The nanobody covers a patch of human nucleoredoxin-like protein 2 (NXNL2) where loops and helices meet. The surface offers nonpolar side chains, a stretch of exposed backbone, and a helix rich in charged residues.

The target sequence is: MVDILGERHLVTCKGATVEAEAALQNKVVALYFAAARCAPSRDFTPLLCDFYTALVAEARRPAPFEVVFVSADGSSQEMLDFMRELHGAWLALPFHDPYRHELRKRYNVTAIPKLVIVKQNGEVITNKGRKQIRERGLACFQDWVEAADIFQNFSV

The starting nanobody is: QLQLVESGGGLVQPGGSLRLSCEASGFTFSDYAMGWYRQAPGKQRELVAFITRGGSTNYADSVKGRFTISRDNAKNTVYLQMNSLRPEDTAIYYCAAGEYTIEWDSGSYEVTYDYWGKGTPVTVSS

Predicted complex (target, then binder):
């Protein structure tokens, strides 16, 4: 994950700043491209929140999984309100970080919502994360963690 | 796999009404956006209406005010109520299920449909 986020910082919905490397190391990372005014993003976000909550926030042994929201919102307030309303307790690139646009180009994201599952080095495990969650639920994470070569006990 | 079966098509006079149904079988119908498309002879397939999993609707300009899309997740069914039918509504009507997205640069929606029905014909003629 260090390879694509370098020494950048991420933010929580409460405005706290965390270092990307420390937050994402040894985890499967989902890059979540979305926006508050996008009806399909609003439809999918609760499903992702349930998925994340089951794997991480309410698990007895949290899975090695993190979500990084890459906002296409028009303002910092729209982004923050969206996170507070519908998102799980995951992370985001800061609204003012122009790297949001570089990630969109890198992963060829032309439409939102998009959920791209990546390895620590930024290599794509799948760009169909939304479809896999919708069709397979929590079971799809086992495939992602195997593809990432992460060997860690977690309860799912 | 999700399978889609349309019904309710037929012959109707101008000004008449029809109600199309599309019954889905397979898992997680409630997780899909559902759409109706139509294809007249010699024409390209075109969107008629869609409905998101959250219930938001969108209609082609040519059918606004005359057609209503709805869904019943308990019955795994999507409906198209077609009122004030015109001869130009003559087409094969297809049900589809998939994902609805917004293109980043233009703000235009984009729909990627994973599943299509075989279609039900509608003829509007005197």
């Amino acid at each position: 994950m260090v390879d694509i986020l370098g020494e950048r910082h991420l933010v929580t919905c409460k405005g706290a700043t965390v270092e990307a490397e420390a937050a994402l190391q040894n985890k499967v990372v989902a890059l979540y491209f979305a926006a508050a005014r996008c009806a399909p993003s609003r439809d999918f976000t609760p499903l992702l929140c349930d998925f994340y909550t089951a794997l991480v926030a309410e698990a007895r042994r949290p899975a090695p999984f993190e979500v990084v929201f890459v906002s296409a919102d028009g303002s910092s307030q729209e982004m923050l309100d969206f996170m507070r309303e519908l998102h799980g307790a995951w992370l985001a690139l800061p609204f003012h970080d122009p790297y949001r646009h570089e990630l969109r180009k890198r992963y060829n994201v032309t439409a939102i919502p998009k959920l791209v599952i990546v390895k620590q080095n930024g290599e794509v495990i799948t760009n169909k994360g939304r479809k896999q969650i919708r069709e397979r639920g929590l079971a799809c994470f086992q495939d992602w963690v195997e593809a990432a070569d992460i060997f860690q006990n977690f309860s799912v | 796999q999700l399978q889609l079966v349309e019904s309710g098509g037929g012959l109707v006079q101008p000004g008449g009404s029809l109600r199309l149904s599309c019954e889905a079988s397979g898992f997680t119908f409630s997780d899909y956006a559902m759409g109706w498309y139509r294809q007249a002879p010699g024409k390209q397939r075109e969107l008629v209406a869609f409905i998101t999993r959250g219930g938001s609707t969108n209609y082609a300009d040519s059918v606004k005010g005359r057609f209503t899309i709805s869904r019943d997740n308990a019955k795994n069914t999507v409906y198209l109520q077609m009122n004030s039918l015109r001869p130009e509504d003559t087409a094969i009507y297809y049900c589809a299920a998939g994902e609805y997205t917004i293109e980043w640069d233009s703000g235009s929606y984009e729909v990627t449909y994973d599943y299509w029905g075989k279609g039900t014909p509608v003829t509007v003629s005197s």

Residues are numbered sequentially along each chain, not by an antibody convention. Every statement about binding is a prediction drawn from a modeled interface, so neither structures nor outcomes are measured.

At the start, CDR3 supplies most of the contacts. Its I102 and W104 pair with the backbone of target I112 and T110, while E99 forms salt bridges with target R130 and R134. In CDR1, D31 and Y32 rest against target R134. Each trial mutates the working design, the best so far, and is compared with it.

Trial 1, F50Y+R53S, is predicted to weaken binding. In the starting nanobody, R53 in CDR2 hydrogen-bonds to the backbone of target D43, while F50 has no steady contact. The mutant cannot be placed reliably on the target, so its contacts offer no explanation, and both mutations are dropped.

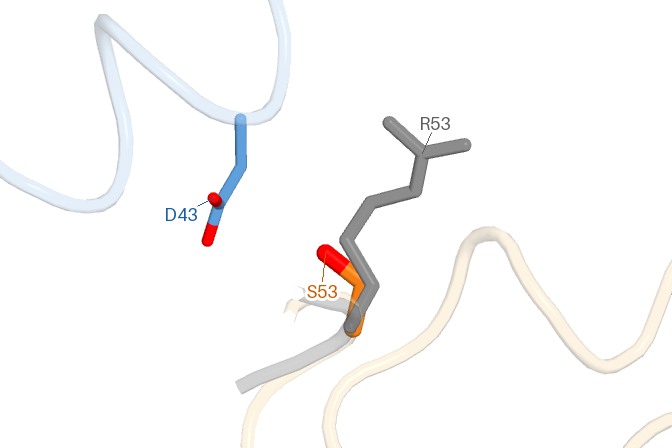
R53S near target D43, with the old side chain gray, the new one orange and target residues blue. The close-ups each come from a single predicted structure, whose polar contacts are dashed; only those that persist from model to model count as bonds in the text.

Trial 2, R53M, comes out slightly ahead in the prediction and becomes the working design. Methionine trades the hydrogen bond for packing against target D43, and binder Y100 also settles against that aspartate. A positive charge appears unnecessary here, despite the acidic neighbor.

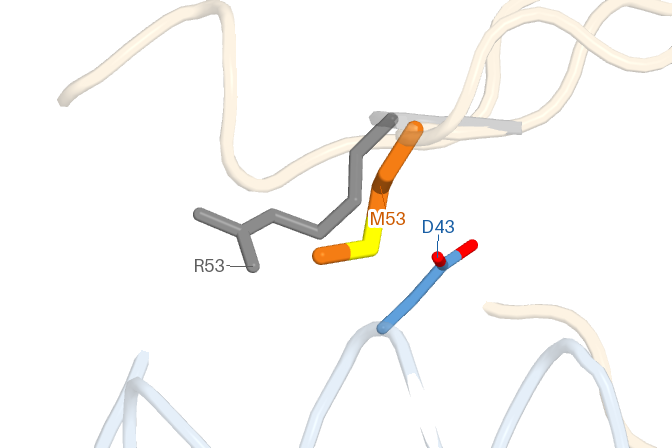
R53M beside target D43.

Trial 3, T28D+M53S, leaves computed binding about the same. Serine hydrogen-bonds to target D43, while the new aspartate in CDR1 only grazes target R134. Binder D31 gains a salt bridge to target R130 as binder E99 loses its own, so gains and losses may cancel. The working design keeps M53.

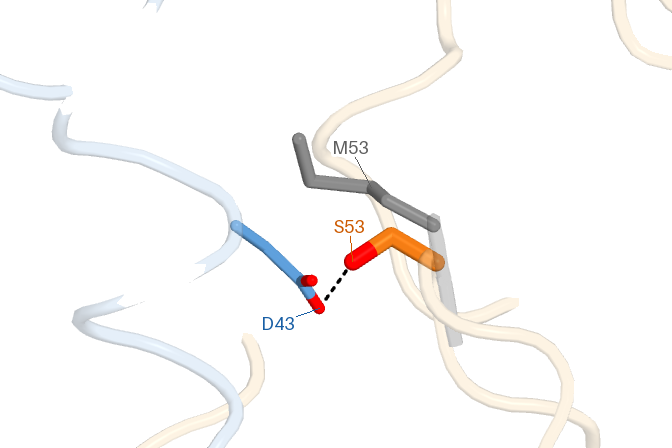
M53S beside target D43.

With M53S+S108T in trial 4, predicted binding is again essentially unchanged, and the pair is set aside. This serine hardly reaches target D43, although binder T52 picks up a hydrogen bond to it. CDR3 position 108 makes no lasting contact with either side chain.

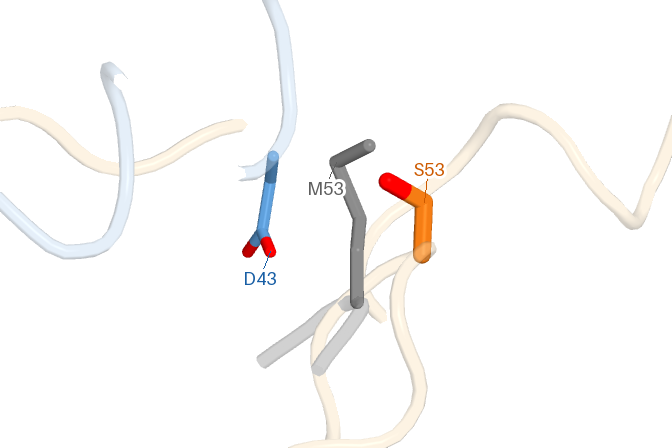
M53S and target D43 in close-up.

In trial 5, M53S+T112Y, computed binding goes down sharply, and the pair is rejected. No reliable bound arrangement emerges. Because S53 is tolerated in the preceding trials, suspicion falls on the bulky tyrosine. Binder T112 has no steady target contact, so an effect on the shape of CDR3 is plausible but unproven.

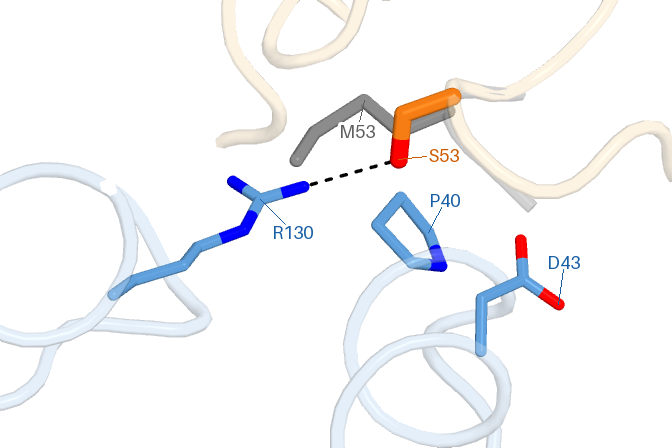
M53S with target P40, D43 and R130, the old binder laid onto the new pose.

Trial 6, M53T, is predicted to strengthen binding slightly and is carried forward. Threonine replaces methionine's packing with a hydrogen bond to target D43, as suits a short hydroxyl side chain beside an aspartate. Elsewhere, binder Y115 gains packing against target E135, while binder Y100 loses its packing against D43.

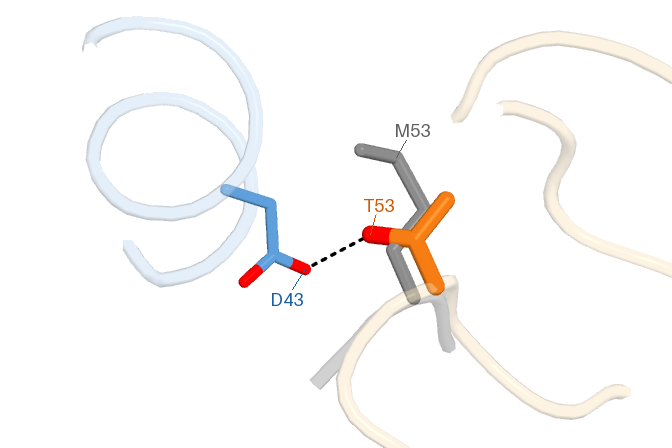
M53T beside target D43.

Trial 7, T28E+T53S, comes out about level in the prediction and is not adopted. Serine preserves the hydrogen bond to target D43, suggesting that threonine's methyl group is dispensable. Glutamate at binder position 28, like aspartate before it, merely brushes target R134.

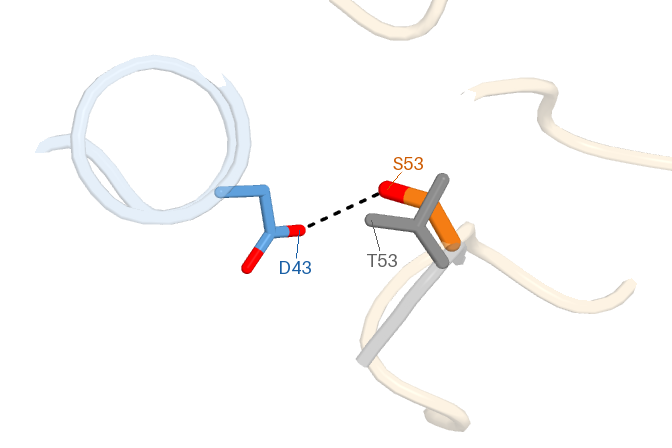
T53S beside target D43.

With T53S+E99D in trial 8, predicted binding is stronger, and both mutations enter the working design. The shorter acid in CDR3 keeps the salt bridges to target R130 and R134, but gives up packing on R134 and a hydrogen bond to the backbone of target K131. Binder S53 only skims target D43, and binder D31 gains contact with target L47. These changes do not clearly explain the improvement.

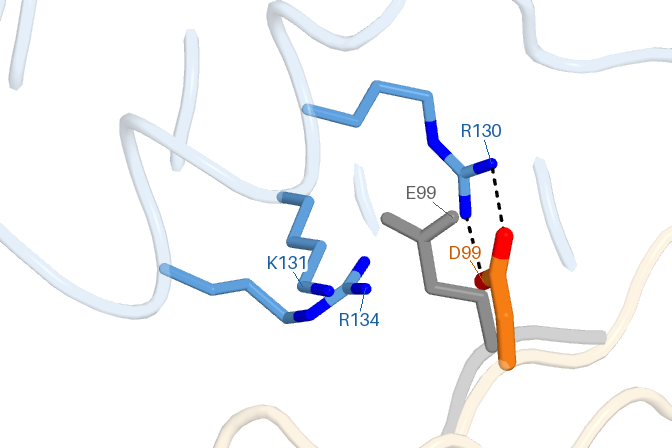
E99D among target R130, K131 and R134.

Trial 9, D99E+W104Y, comes out behind in the prediction and is discarded. Glutamate retains the arginine salt bridges. Binder W104 lies against target F33, A72, R104, V109 and I112; tyrosine keeps most of this and the backbone pairing, but no longer reaches F33. Binder D105 also loses its salt bridge to target R104. The smaller ring probably fills this largely nonpolar pocket less well, though the trial does not isolate it.

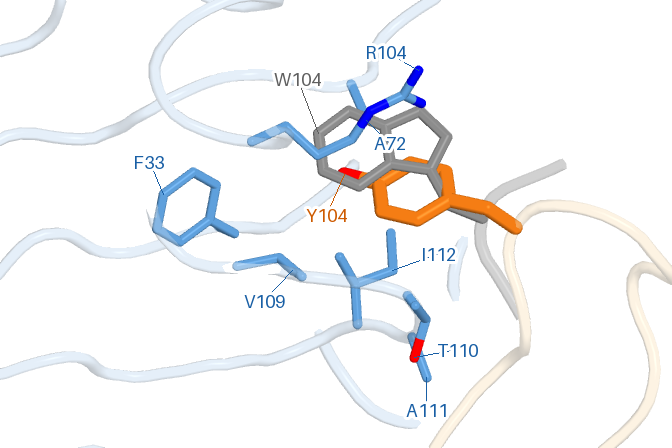
W104Y among target F33, A72, R104, V109 and I112.

Computed binding responds to D99E+T101S, trial 10, by going up, and this becomes the working design. Binder E99 adds packing to its salt bridges with target R130 and R134. Nearby in CDR3, position 101 exchanges packing on target I112 for contact with target A111 and a hydrogen bond to R130. Closer engagement of the arginines may explain the gain, but neither mutation can take sole credit. Binder W104 loses contact with target F33 here, so that contact alone is unlikely to explain trial 9.

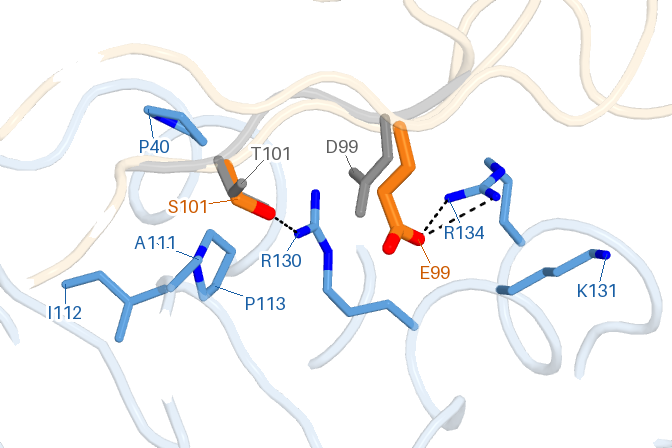
D99E+T101S with target A111, I112, R130 and R134.

Trial 11, S101T+V111Y, makes little difference to predicted binding and is not kept. Threonine returns to target I112 and gives up the hydrogen bond to target R130, while binder D31 gains a possibly compensating salt bridge to that arginine. CDR3 position 111 finds no steady partner as valine or tyrosine.

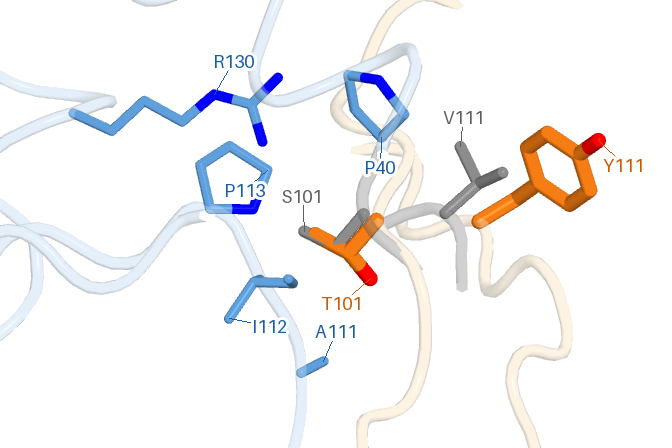
S101T+V111Y with target A111, I112 and R130.

Trial 12, S101T+E103T+E110Y, is predicted to weaken binding greatly, so the working design stands. The new CDR3 tyrosine lies against target A111, but binder T101 makes only glancing contacts, and position 103 remains marginal. Binder E99 also loses its packing on target R134. The loop may sit less snugly, although the cause cannot be assigned to one mutation.

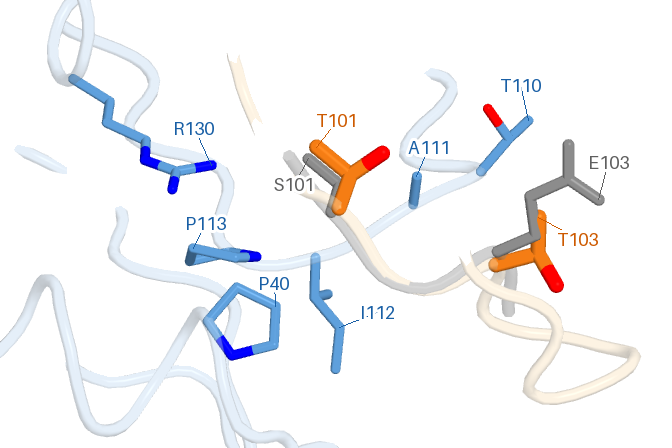
S101T+E103T with target P40, T110, A111, I112 and R130.

With S101T+E110Q in trial 13, predicted binding is weaker, and the pair is dropped. Binder T101 rests against target I112 and P113, while glutamine grazes target A111 much as glutamate does. Target R130 loses its hydrogen bonds with binder S101 and the Y100 backbone, along with packing from binder E99, which may account for the decline.

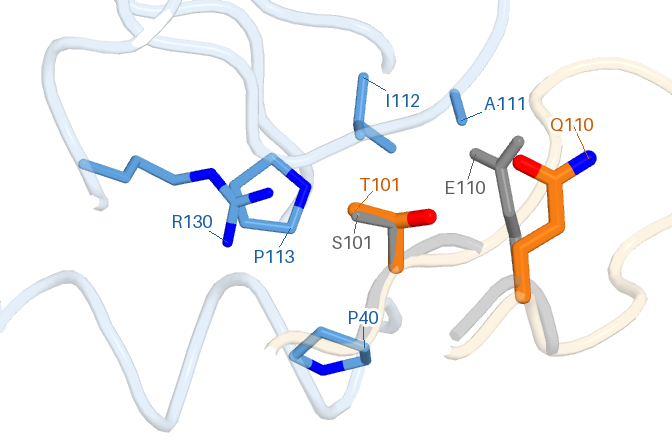
S101T+E110Q with target A111, I112, P113 and R130.

Trial 14, S101T+E110T, comes out ahead in the prediction and becomes the working design. Binder T101 packs against target I112, and binder T110 has no steady contact. In CDR1, D31 gains packing on target F44 and salt bridges to target R130 and R134. Only binder position 110 distinguishes this variant from that of trial 13, so threonine is favored over glutamine there, presumably through an indirect effect.

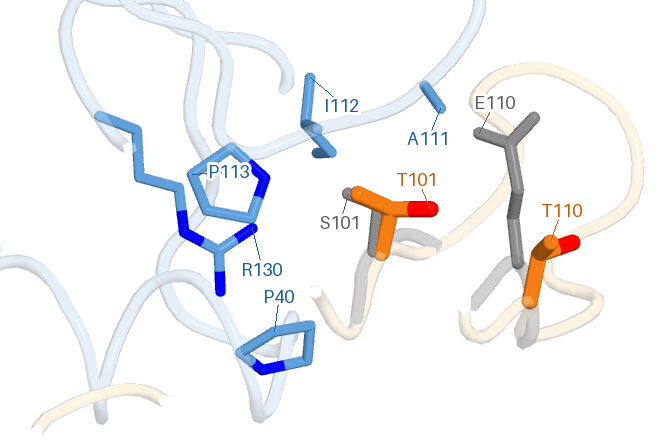
S101T+E110T with target A111, I112 and R130.

In trial 15, D31E+T110E, computed binding goes down steeply, and neither mutation is kept. Binder E31 lies against target L47 and R134, but lacks aspartate's salt bridges and its contact with target F44. The restored binder E110 just brushes target A111. Since earlier working designs carry E110, the likelier cause is position 31, where an extra methylene may push the charge out of register with the arginines.

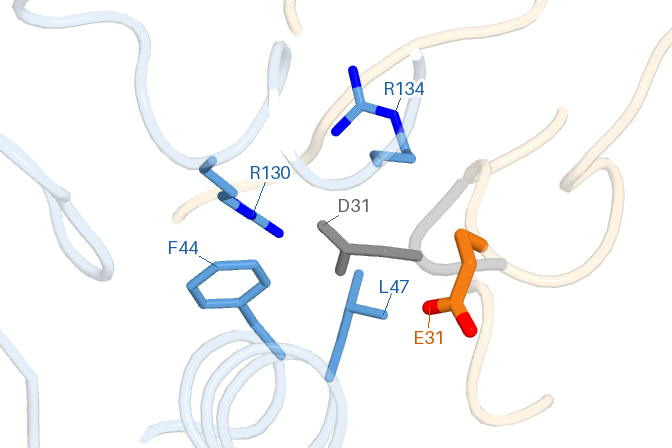
D31E among target F44, L47, R130 and R134.

Trial 16, Y100F+T110E, is predicted to strengthen binding slightly and is adopted. Like tyrosine, phenylalanine rests on target P40 and hydrogen-bonds through its backbone to target R130, so the ring hydroxyl seems unnecessary. Binder E110 again skims target A111, and binder D31 gains a backbone hydrogen bond to target R134. The small gain belongs to the pair, and the tolerance of T110E further implicates D31E in trial 15.

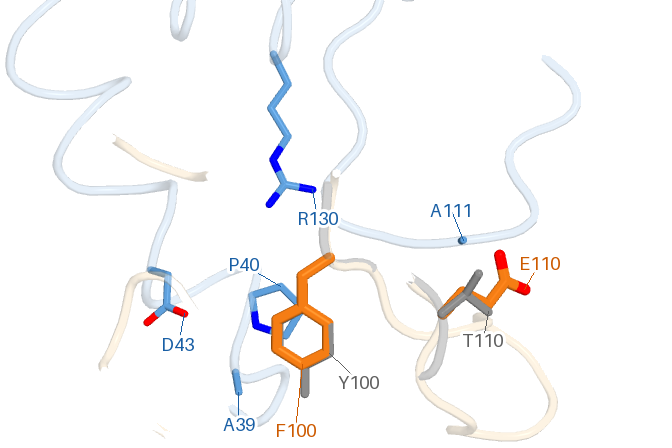
Y100F+T110E with target P40, D43, A111 and R130.

The design from trial 16 is the best overall: QLQLVESGGGLVQPGGSLRLSCEASGFTFSDYAMGWYRQAPGKQRELVAFITSGGSTNYADSVKGRFTISRDNAKNTVYLQMNSLRPEDTAIYYCAAGEFTIEWDSGSYEVTYDYWGKGTPVTVSS

Positions 99, 101 and 110 have returned to their starting residues, leaving only R53S+Y100F. Even so, its predicted binding is far stronger than that of the starting nanobody, and its interface is modeled with confidence.

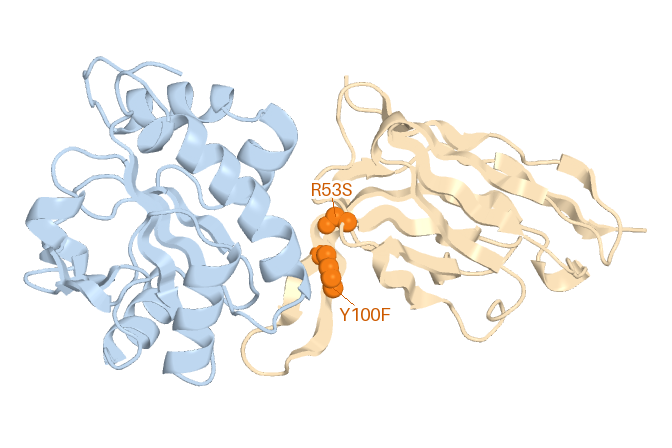
The whole final complex, with the target pale blue, the binder pale orange and the side chains of R53S+Y100F as orange spheres.

Against this surface, the predictions favor a CDR3 that pairs with the backbone of target T110 and I112 and covers the nonpolar residues nearby. That means an aromatic ring at binder position 100 over target P40, isoleucine at 102 against target C38 and P40, and tryptophan at 104 in the pocket, with binder D105 bridging to target R104. They also favor acids facing target R130 and R134: aspartate at binder position 31, and either aspartate or glutamate at 99. Small hydroxyl side chains suit binder position 53, beside target D43, and binder position 101.

The changes to avoid, though each is tested only in combination, are a longer acid at binder position 31, a smaller ring at 104, and tyrosine at 50, 110 or 112. Glutamine at binder position 110 is also disfavored, a reminder that a residue with little target contact can still shift predicted binding.